A surface that mixes greasy side chains, charges and exposed backbone poses a chemical problem: a binder must cover the nonpolar parts while replacing the hydrogen bonds that buried polar groups would make with water. Here that surface belongs to a MaoC-like domain-containing protein from an unclassified Sporosarcina, and the binder is a nanobody. All structures and outcomes below are computed, and none comes from an assay.

Target sequence: MIAFASRYDPQDIHMNEQKEKNGPFKGIIASGLLTLGIATKLGIELRSMTENFICGVGCDDVRFLQPVYPSDMLTAHIEVVECTPHSQKNDRGFVSFSYKVKNQRGKVVLTFRLTGLHERDQSLLHA

Starting nanobody: DVQLQASGGGSVQAGGSLRLSCVASQNIFLFKAMGWYRQVPGSQRERVALINDVAIAIAGSVEGRFTISRDNAKNSIYLQMNNLKPEDSAVYYCRAANKHDYWGQGTQVTVSS

Co-folded model of the target and the binder:
């Protein structure tokens, strides 16, 4: 947490344990940018089972709903909400995923929508 | 060699419930993911739900009705299917993946109107 914050989001609420011990969160909390990076990592192996992922194309409606602490355990709950063919290339398409990231107490700490470009299954293109 | 044994299918009326089970022949925490797929004759297999130790993914068409879970002690995953609809009728397949991709034999689910 602190190493990420020192490089990408240098704020006392993410780095200064002594000051924030008495702060509104009773300690340091993770950068929202780090939590978003962790959330995308949680879904990677599930995505590799489902589609041939090419690249990320968008991340929308990001909401940081609860503080995330160093000892928190995060689980991603992912729903496929939209599949759209590529308008110009028939071997690929866009898939949108709705993420709800929960901590070990079942509280939703982060929500967002991730859109990726994926290979399409050419063997079923005309079936 | 990994073997997956799926069970729990059957016939139910619309609005009913079923629970599918898939038992693996080895420790399931060794897989990158496990899950359930379904297929109607003449169609492609579609993803229903996936799970690992850090994430759950579920198809939008069954969100709120189906719940995937796992029990590492029993080397099993489950699919609790509630408020079943005729369009949920299919053969349901268990899948597990690590370096290799493993499929169970399938279990028939039939939902009558």
């Amino acid at each position: 947490m602190i190493a990420f914050a020192s490089r990408y989001d240098p704020q006392d609420i993410h780095m200064n344990e002594q000051k924030e011990k008495n702060g509104p969160f009773k300690g340091i909390i993770a950068s929202g940018l780090l939590t978003l990076g962790i959330a995308t990592k949680l879904g990677i192996e599930l995505r590799s089972m489902t589609e041939n992922f090419i690249c990320g194309v968008g991340c929308d409606d990001v909401r940081f709903l609860q503080p995330v602490y160093p000892s928190d355990m995060l689980t991603a709950h992912i729903e496929v909400v939209e599949c759209t063919p590529h308008s110009q290339k028939n071997d690929r398409g866009f898939v949108s995923f709705s993420y709800k990231v929960k901590n070990q107490r079942g509280k939703v700490v982060l929500t967002f929508r991730l859109t990726g470009l994926h290979e399409r299954d050419q063997s079923l293109l005309h079936a | 060699d990994v073997q997956l044994q799926a069970s729990g299918g059957g016939s139910v009326q619309a609005g009913g419930s079923l629970r599918l089970s898939c038992v693996a022949s080895q420790n399931i925490f060794l897989f990158k993911a496990m899950g359930w797929y379904r297929q109607v004759p003449g169609s492609q297999r579609e993803r229903v739900a996936l799970i690992n130790d850090v994430a759950i993914a579920i198809a939008g068409s069954v969100e709120g009705r189906f719940t995937i879970s796992r029990d590492n002690a029993k080397n099993s995953i489950y699919l609790q299917m509630n408020n079943l609809k005729p369009e949920d009728s299919a053969v349901y397949y268990c899948r597990a993946a690590n370096k290799h991709d493993y499929w169970g034999q399938g279990t028939q689910v039939t939902v009558s109107s």

Numbering is sequential along each chain and follows no antibody scheme. Swaps always refer to the binder, whose three recognition loops are CDR1, CDR2 and CDR3.

## Design 1: L50E

L50E puts a carboxylate in CDR2. The leucine's contacts are unknown, since the starting nanobody cannot be placed reliably on the target. The swap is predicted to improve binding greatly and is carried forward. E50 lies against target L46 and R47, and hydrogen-bonds to the backbone of target R47 and S48 and to the S48 side chain. These bonds, impossible for a leucine side chain, probably anchor the binder.

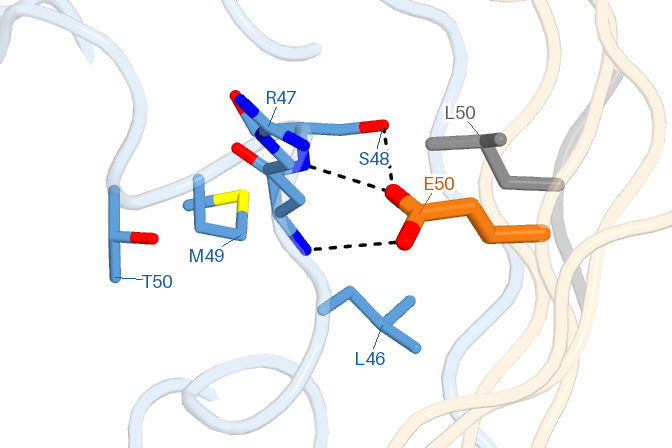
L50E beside target L46, R47 and S48, with the old side chain gray, the new one orange and target residues blue. Dashes in these pictures mark polar contacts in a single prediction; the text counts only contacts that most of the models share.

## Design 2: V54I+I58S

In CDR2, V54 touches target L42 and pairs backbone to backbone with target A76, while I58 pairs likewise with target I78 and V80. V54I+I58S is expected to be a much weaker binder than design 1. No reliable complex emerges. Serine may support the strand-like pairing less well than isoleucine, but neither swap is tested alone.

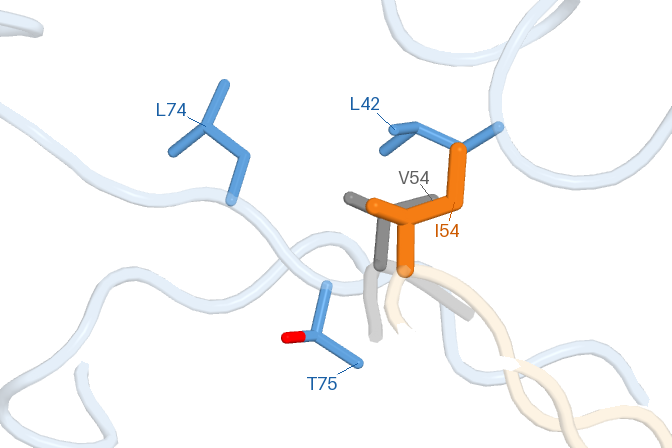
V54I near target L42, L74 and T75.

## Design 3: E50L+V54Q

This design restores leucine where E50 bonds to target R47 and S48, and puts glutamine where V54 meets target L42. The predicted effect is strongly negative. Q54 keeps the valine's contacts, whereas L50 touches target L46 and M49 without the glutamate's hydrogen bonds. Binder D101 also loses its salt bridge to target R47. These losses suggest that position 50 is responsible.

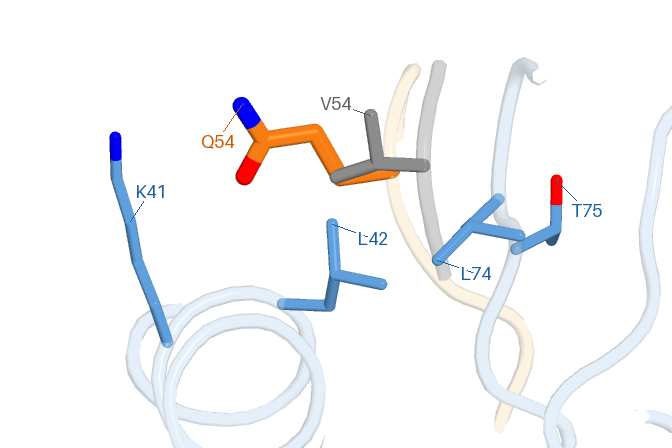
V54Q with target K41, L42, L74 and T75.

## Design 4: E50N

E50N offers target R47 and S48 a shorter, neutral amide in place of the carboxylate. It is predicted to impair binding severely, leaving no dependable placement. Polarity alone seems insufficient without glutamate's reach or charge.

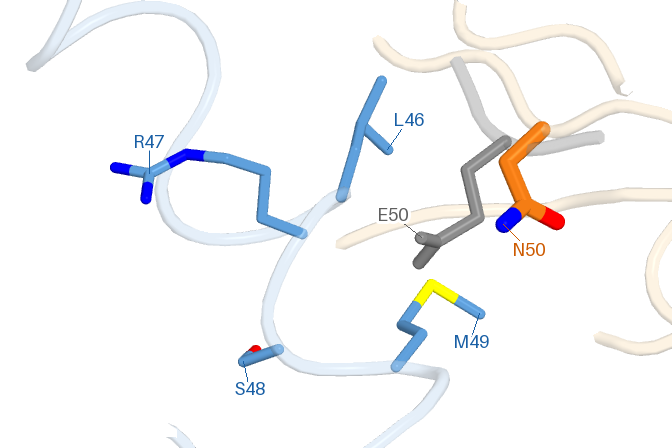
E50N alongside target L46 through M49.

## Design 5: A57T

A57, in CDR2, only grazes target L46, S48, I78 and V80. Swapping it for threonine is expected to reduce affinity sharply. The binder's position becomes uncertain, perhaps because a hydroxyl and a branch next to the backbone suit this mostly nonpolar patch poorly.

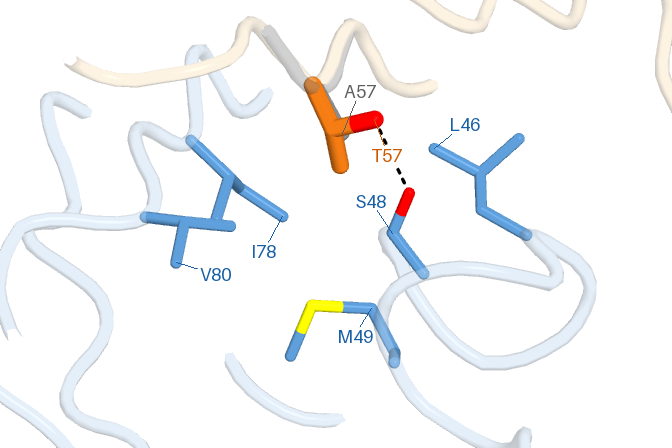
A57T among target L46, S48, I78 and V80.

## Design 6: V54D+A55R

Opposite charges replace V54, which rests on target L42, and its CDR2 neighbour A55, which rests on target L46. The pair is predicted to be very harmful and yields no trustworthy complex. Placing charge against leucines may be costly, as may arginine's bulk.

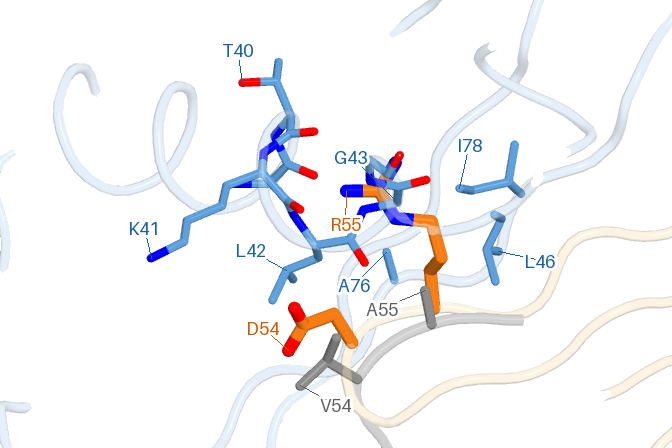
V54D+A55R laid onto the earlier pose, near target L42, G43 and L46.

## Design 7: A55M

A55M lengthens the side chain facing target L46 while keeping it nonpolar. The predicted effect is strongly negative, with no settled binding mode. Since methionine is chemically compatible with leucine, lack of room is a likely explanation.

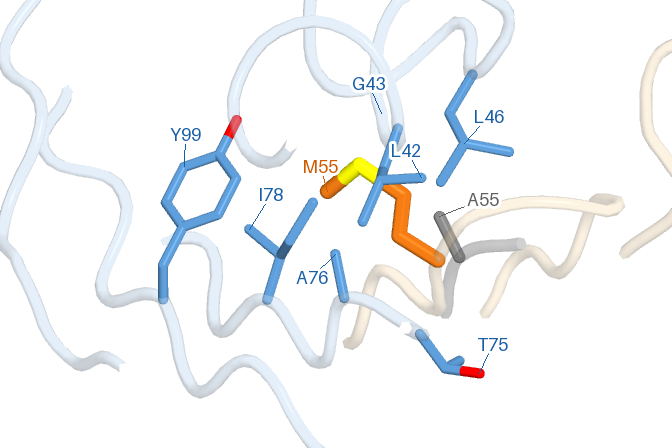
A55M overlaid on the earlier pose, with target L42, L46, A76 and I78.

## Design 8: A55Q

A55Q brings a flexible amide to the same contact with target L46. This is expected to be a far weaker binder than design 1. It cannot be placed with confidence, and the resemblance to methionine's outcome suggests that size matters more than polarity.

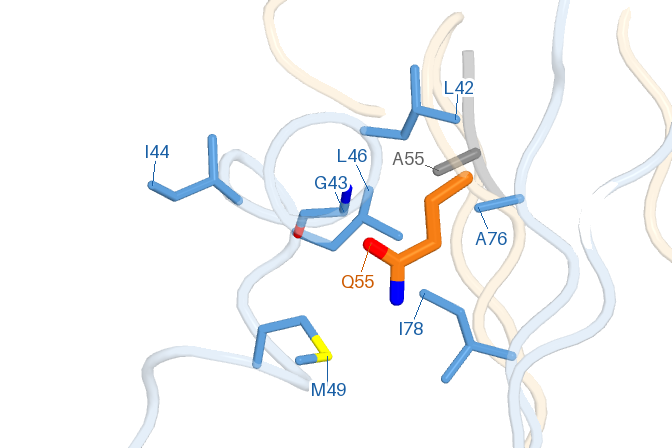
A55Q superimposed on the earlier pose, beside target G43, L46 and I78.

## Design 9: A55W

A55W exchanges the methyl group against target L46 for an indole ring. The swap is predicted to impair binding greatly. No convincing complex forms in the model, again consistent with limited space.

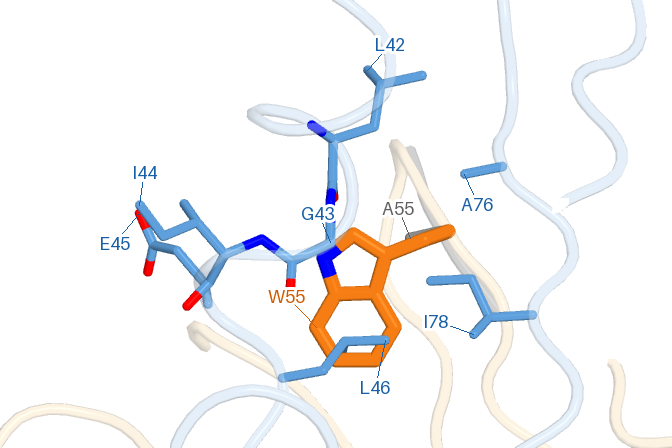
A55W laid onto the earlier pose, near target L42 through L46.

## Design 10: K32H+E50Y

Histidine replaces K32, the CDR1 residue touching target E45, and tyrosine replaces E50 at target L46, R47 and S48. Together they are expected to reduce affinity markedly. Contacts cannot be assigned, but a phenol is unlikely to reproduce the carboxylate's hydrogen bonds.

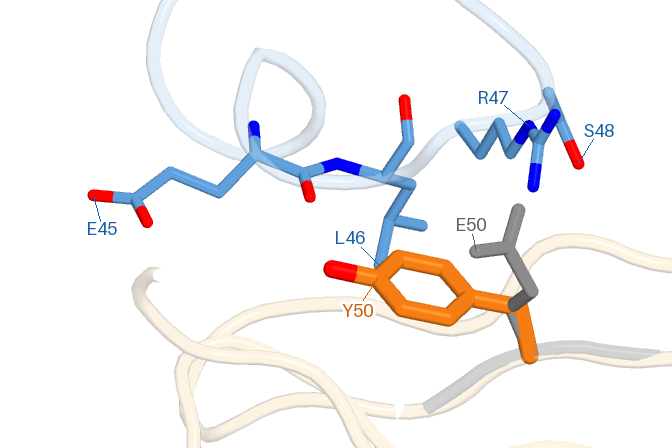
E50Y overlaid on the earlier pose, with target E45 through S48.

## Design 11: K32Y+E50W

Larger aromatics now occupy both positions, with tyrosine replacing the lysine by target E45 and tryptophan the glutamate by target S48. The combination is predicted to be very harmful, and the binding geometry is unresolved. Losing E50 could suffice to explain this, so position 32's tolerance remains unknown.

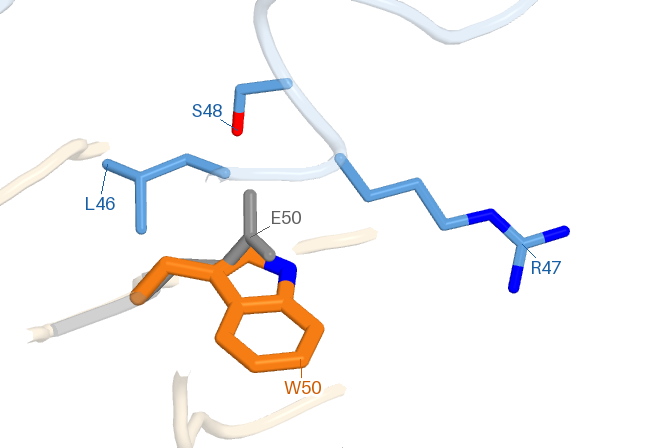
E50W superimposed on the earlier pose, beside target L46, R47 and S48.

## Design 12: E50Y+A59V

Tyrosine replaces the glutamate bonded to target R47 and S48, while valine enlarges A59, a CDR2 residue that brushes target V80. The predicted effect is strongly negative. No reliable placement results, and the probable cost of removing E50 masks any effect of the valine.

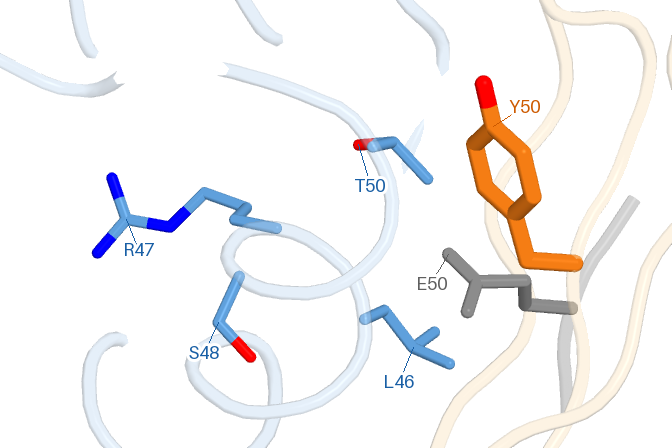
E50Y near target L46, R47, S48 and T50.

## Design 13: N52Q+D101Q

N52 in CDR2 sits against target L46, and D101 in CDR3 forms a salt bridge with target R47. Changing both to glutamine is predicted to impair binding severely, so design 1 remains the best design so far. The complex is poorly defined; lost charge pairing and crowding at position 52 are both plausible causes.

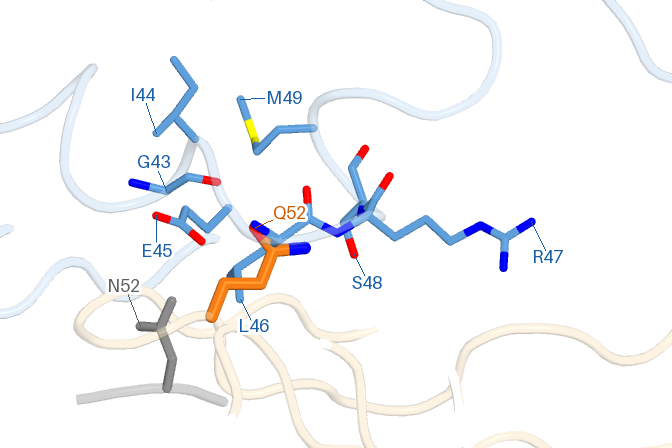
N52Q laid onto the earlier pose, along target G43 through M49.

## Design 14: V54N

V54N puts a small amide where valine touches target L42 and pairs with the backbone of target A76. It is expected to enhance affinity and is carried forward with L50E. N54 keeps both contacts and adds a hydrogen bond to the backbone of target G43. That bond probably outweighs the loss of binder A55's contact with target L46.

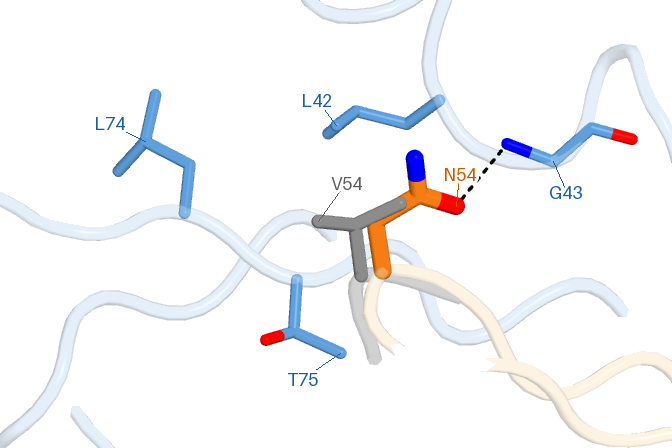
V54N with target L42, G43, L74 and T75.

## Design 15: F29D+A57L

Aspartate replaces F29, a CDR1 residue with no persistent target contact, and leucine replaces A57, which skims target L46, S48 and I78. The pair is predicted to improve binding over design 14, and both swaps are kept. D29 also lacks a steady partner, but L57 nestles against target L46, S48, I78, V80 and F97. Binder K32 and R95 gain salt bridges to target E45 and E51, respectively, and binder A33 meets target L46. Leucine, longer than threonine and nonpolar, probably fills the patch better, although its contribution is not isolated.

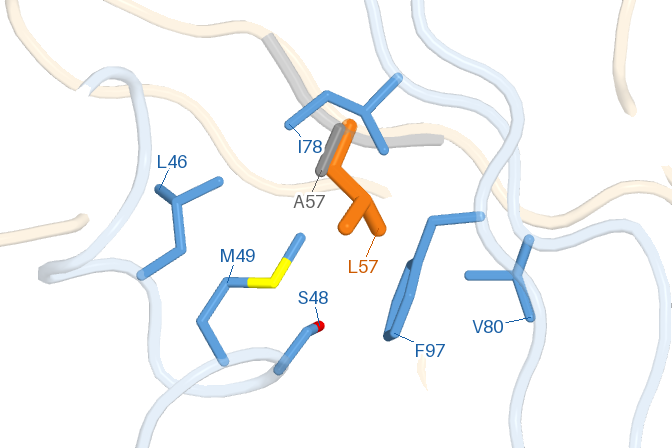
A57L among target L46, S48, I78, V80 and F97.

## Design 16: E50G

E50G removes the side chain that touches target L46 and bonds to target R47 and S48. The result is expected to be a weaker binder than design 15. It still docks, but glycine scarcely reaches target L46, and binder K32 loses its salt bridge to target E45. New contacts elsewhere apparently cannot repay the missing bonds.

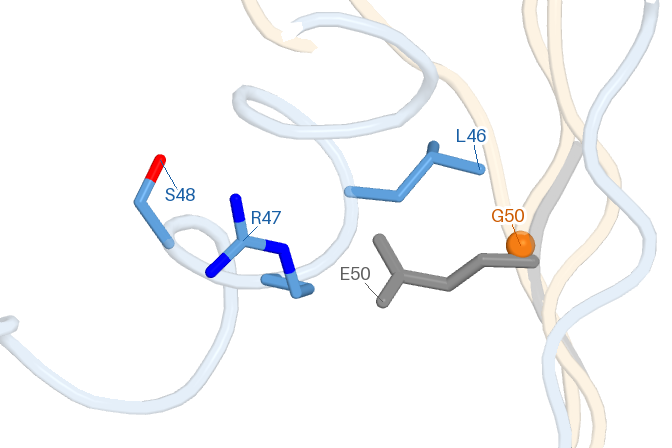
E50G beside target L46, R47 and S48.

## Design 17: I56Y+D101G

I56 in CDR2 pairs with the backbone of target A76 and I78, while D101 bridges to target R47 near the like-charged target E51. I56Y+D101G is predicted to be very harmful relative to design 15. Y56 keeps the pairing and adds packing and a hydrogen bond with target H77, but G101 makes no lasting contact. The binder shifts, losing the salt bridge from its K32 to target E45 and the contacts from its own R47 to target S48. The lost salt bridges may outweigh tyrosine's gains, though either swap could cause the shift.

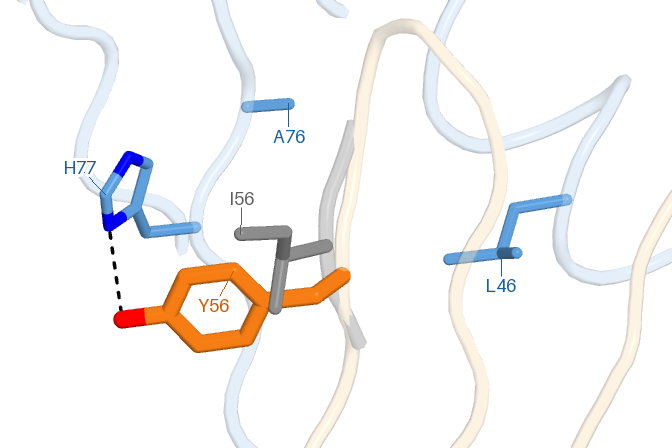
I56Y with target L46, A76 and H77.

## What the target asks of a binder

The best design overall is design 15, F29D+L50E+V54N+A57L, which has a confidently modelled interface and is expected to be a much stronger binder than the starting nanobody.

Final sequence: DVQLQASGGGSVQAGGSLRLSCVASQNIDLFKAMGWYRQVPGSQRERVAEINDNAILIAGSVEGRFTISRDNAKNSIYLQMNNLKPEDSAVYYCRAANKHDYWGQGTQVTVSS

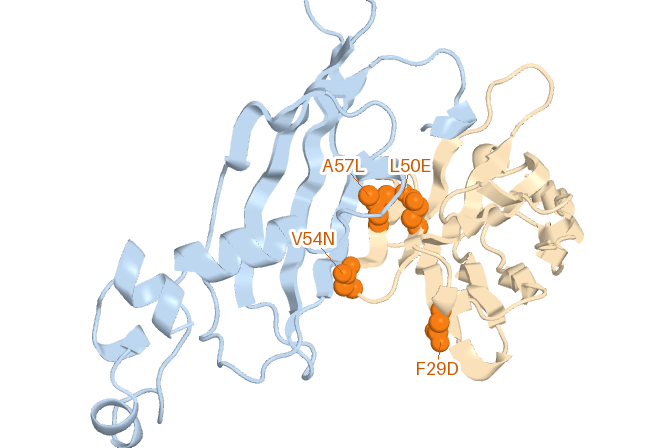
The final complex, with the target pale blue, the binder pale orange and side chains that differ from the start as orange spheres.

The predictions favor an interface built on CDR2, where the backbone of binder residues 54, 56 and 58, joined by framework residue 60, pairs with target A76, I78 and V80. The clearest side-chain preference is glutamate at binder position 50, bonding to target R47 and S48. Asparagine suits position 54, where it reaches target G43, and position 55 does best as alanine. Leucine at 57 appears to suit the nonpolar patch around target I78 and F97, though it is tested only with F29D. Around this core, binder K32 pairs with target E45, binder R47 and R95 with target E51, and binder D101 with target R47, although no single swap establishes the value of these charges.

The predictions argue against replacing binder E50, enlarging A55 or putting threonine at 57 and, less certainly, against serine at 58 or removing the charge at 101.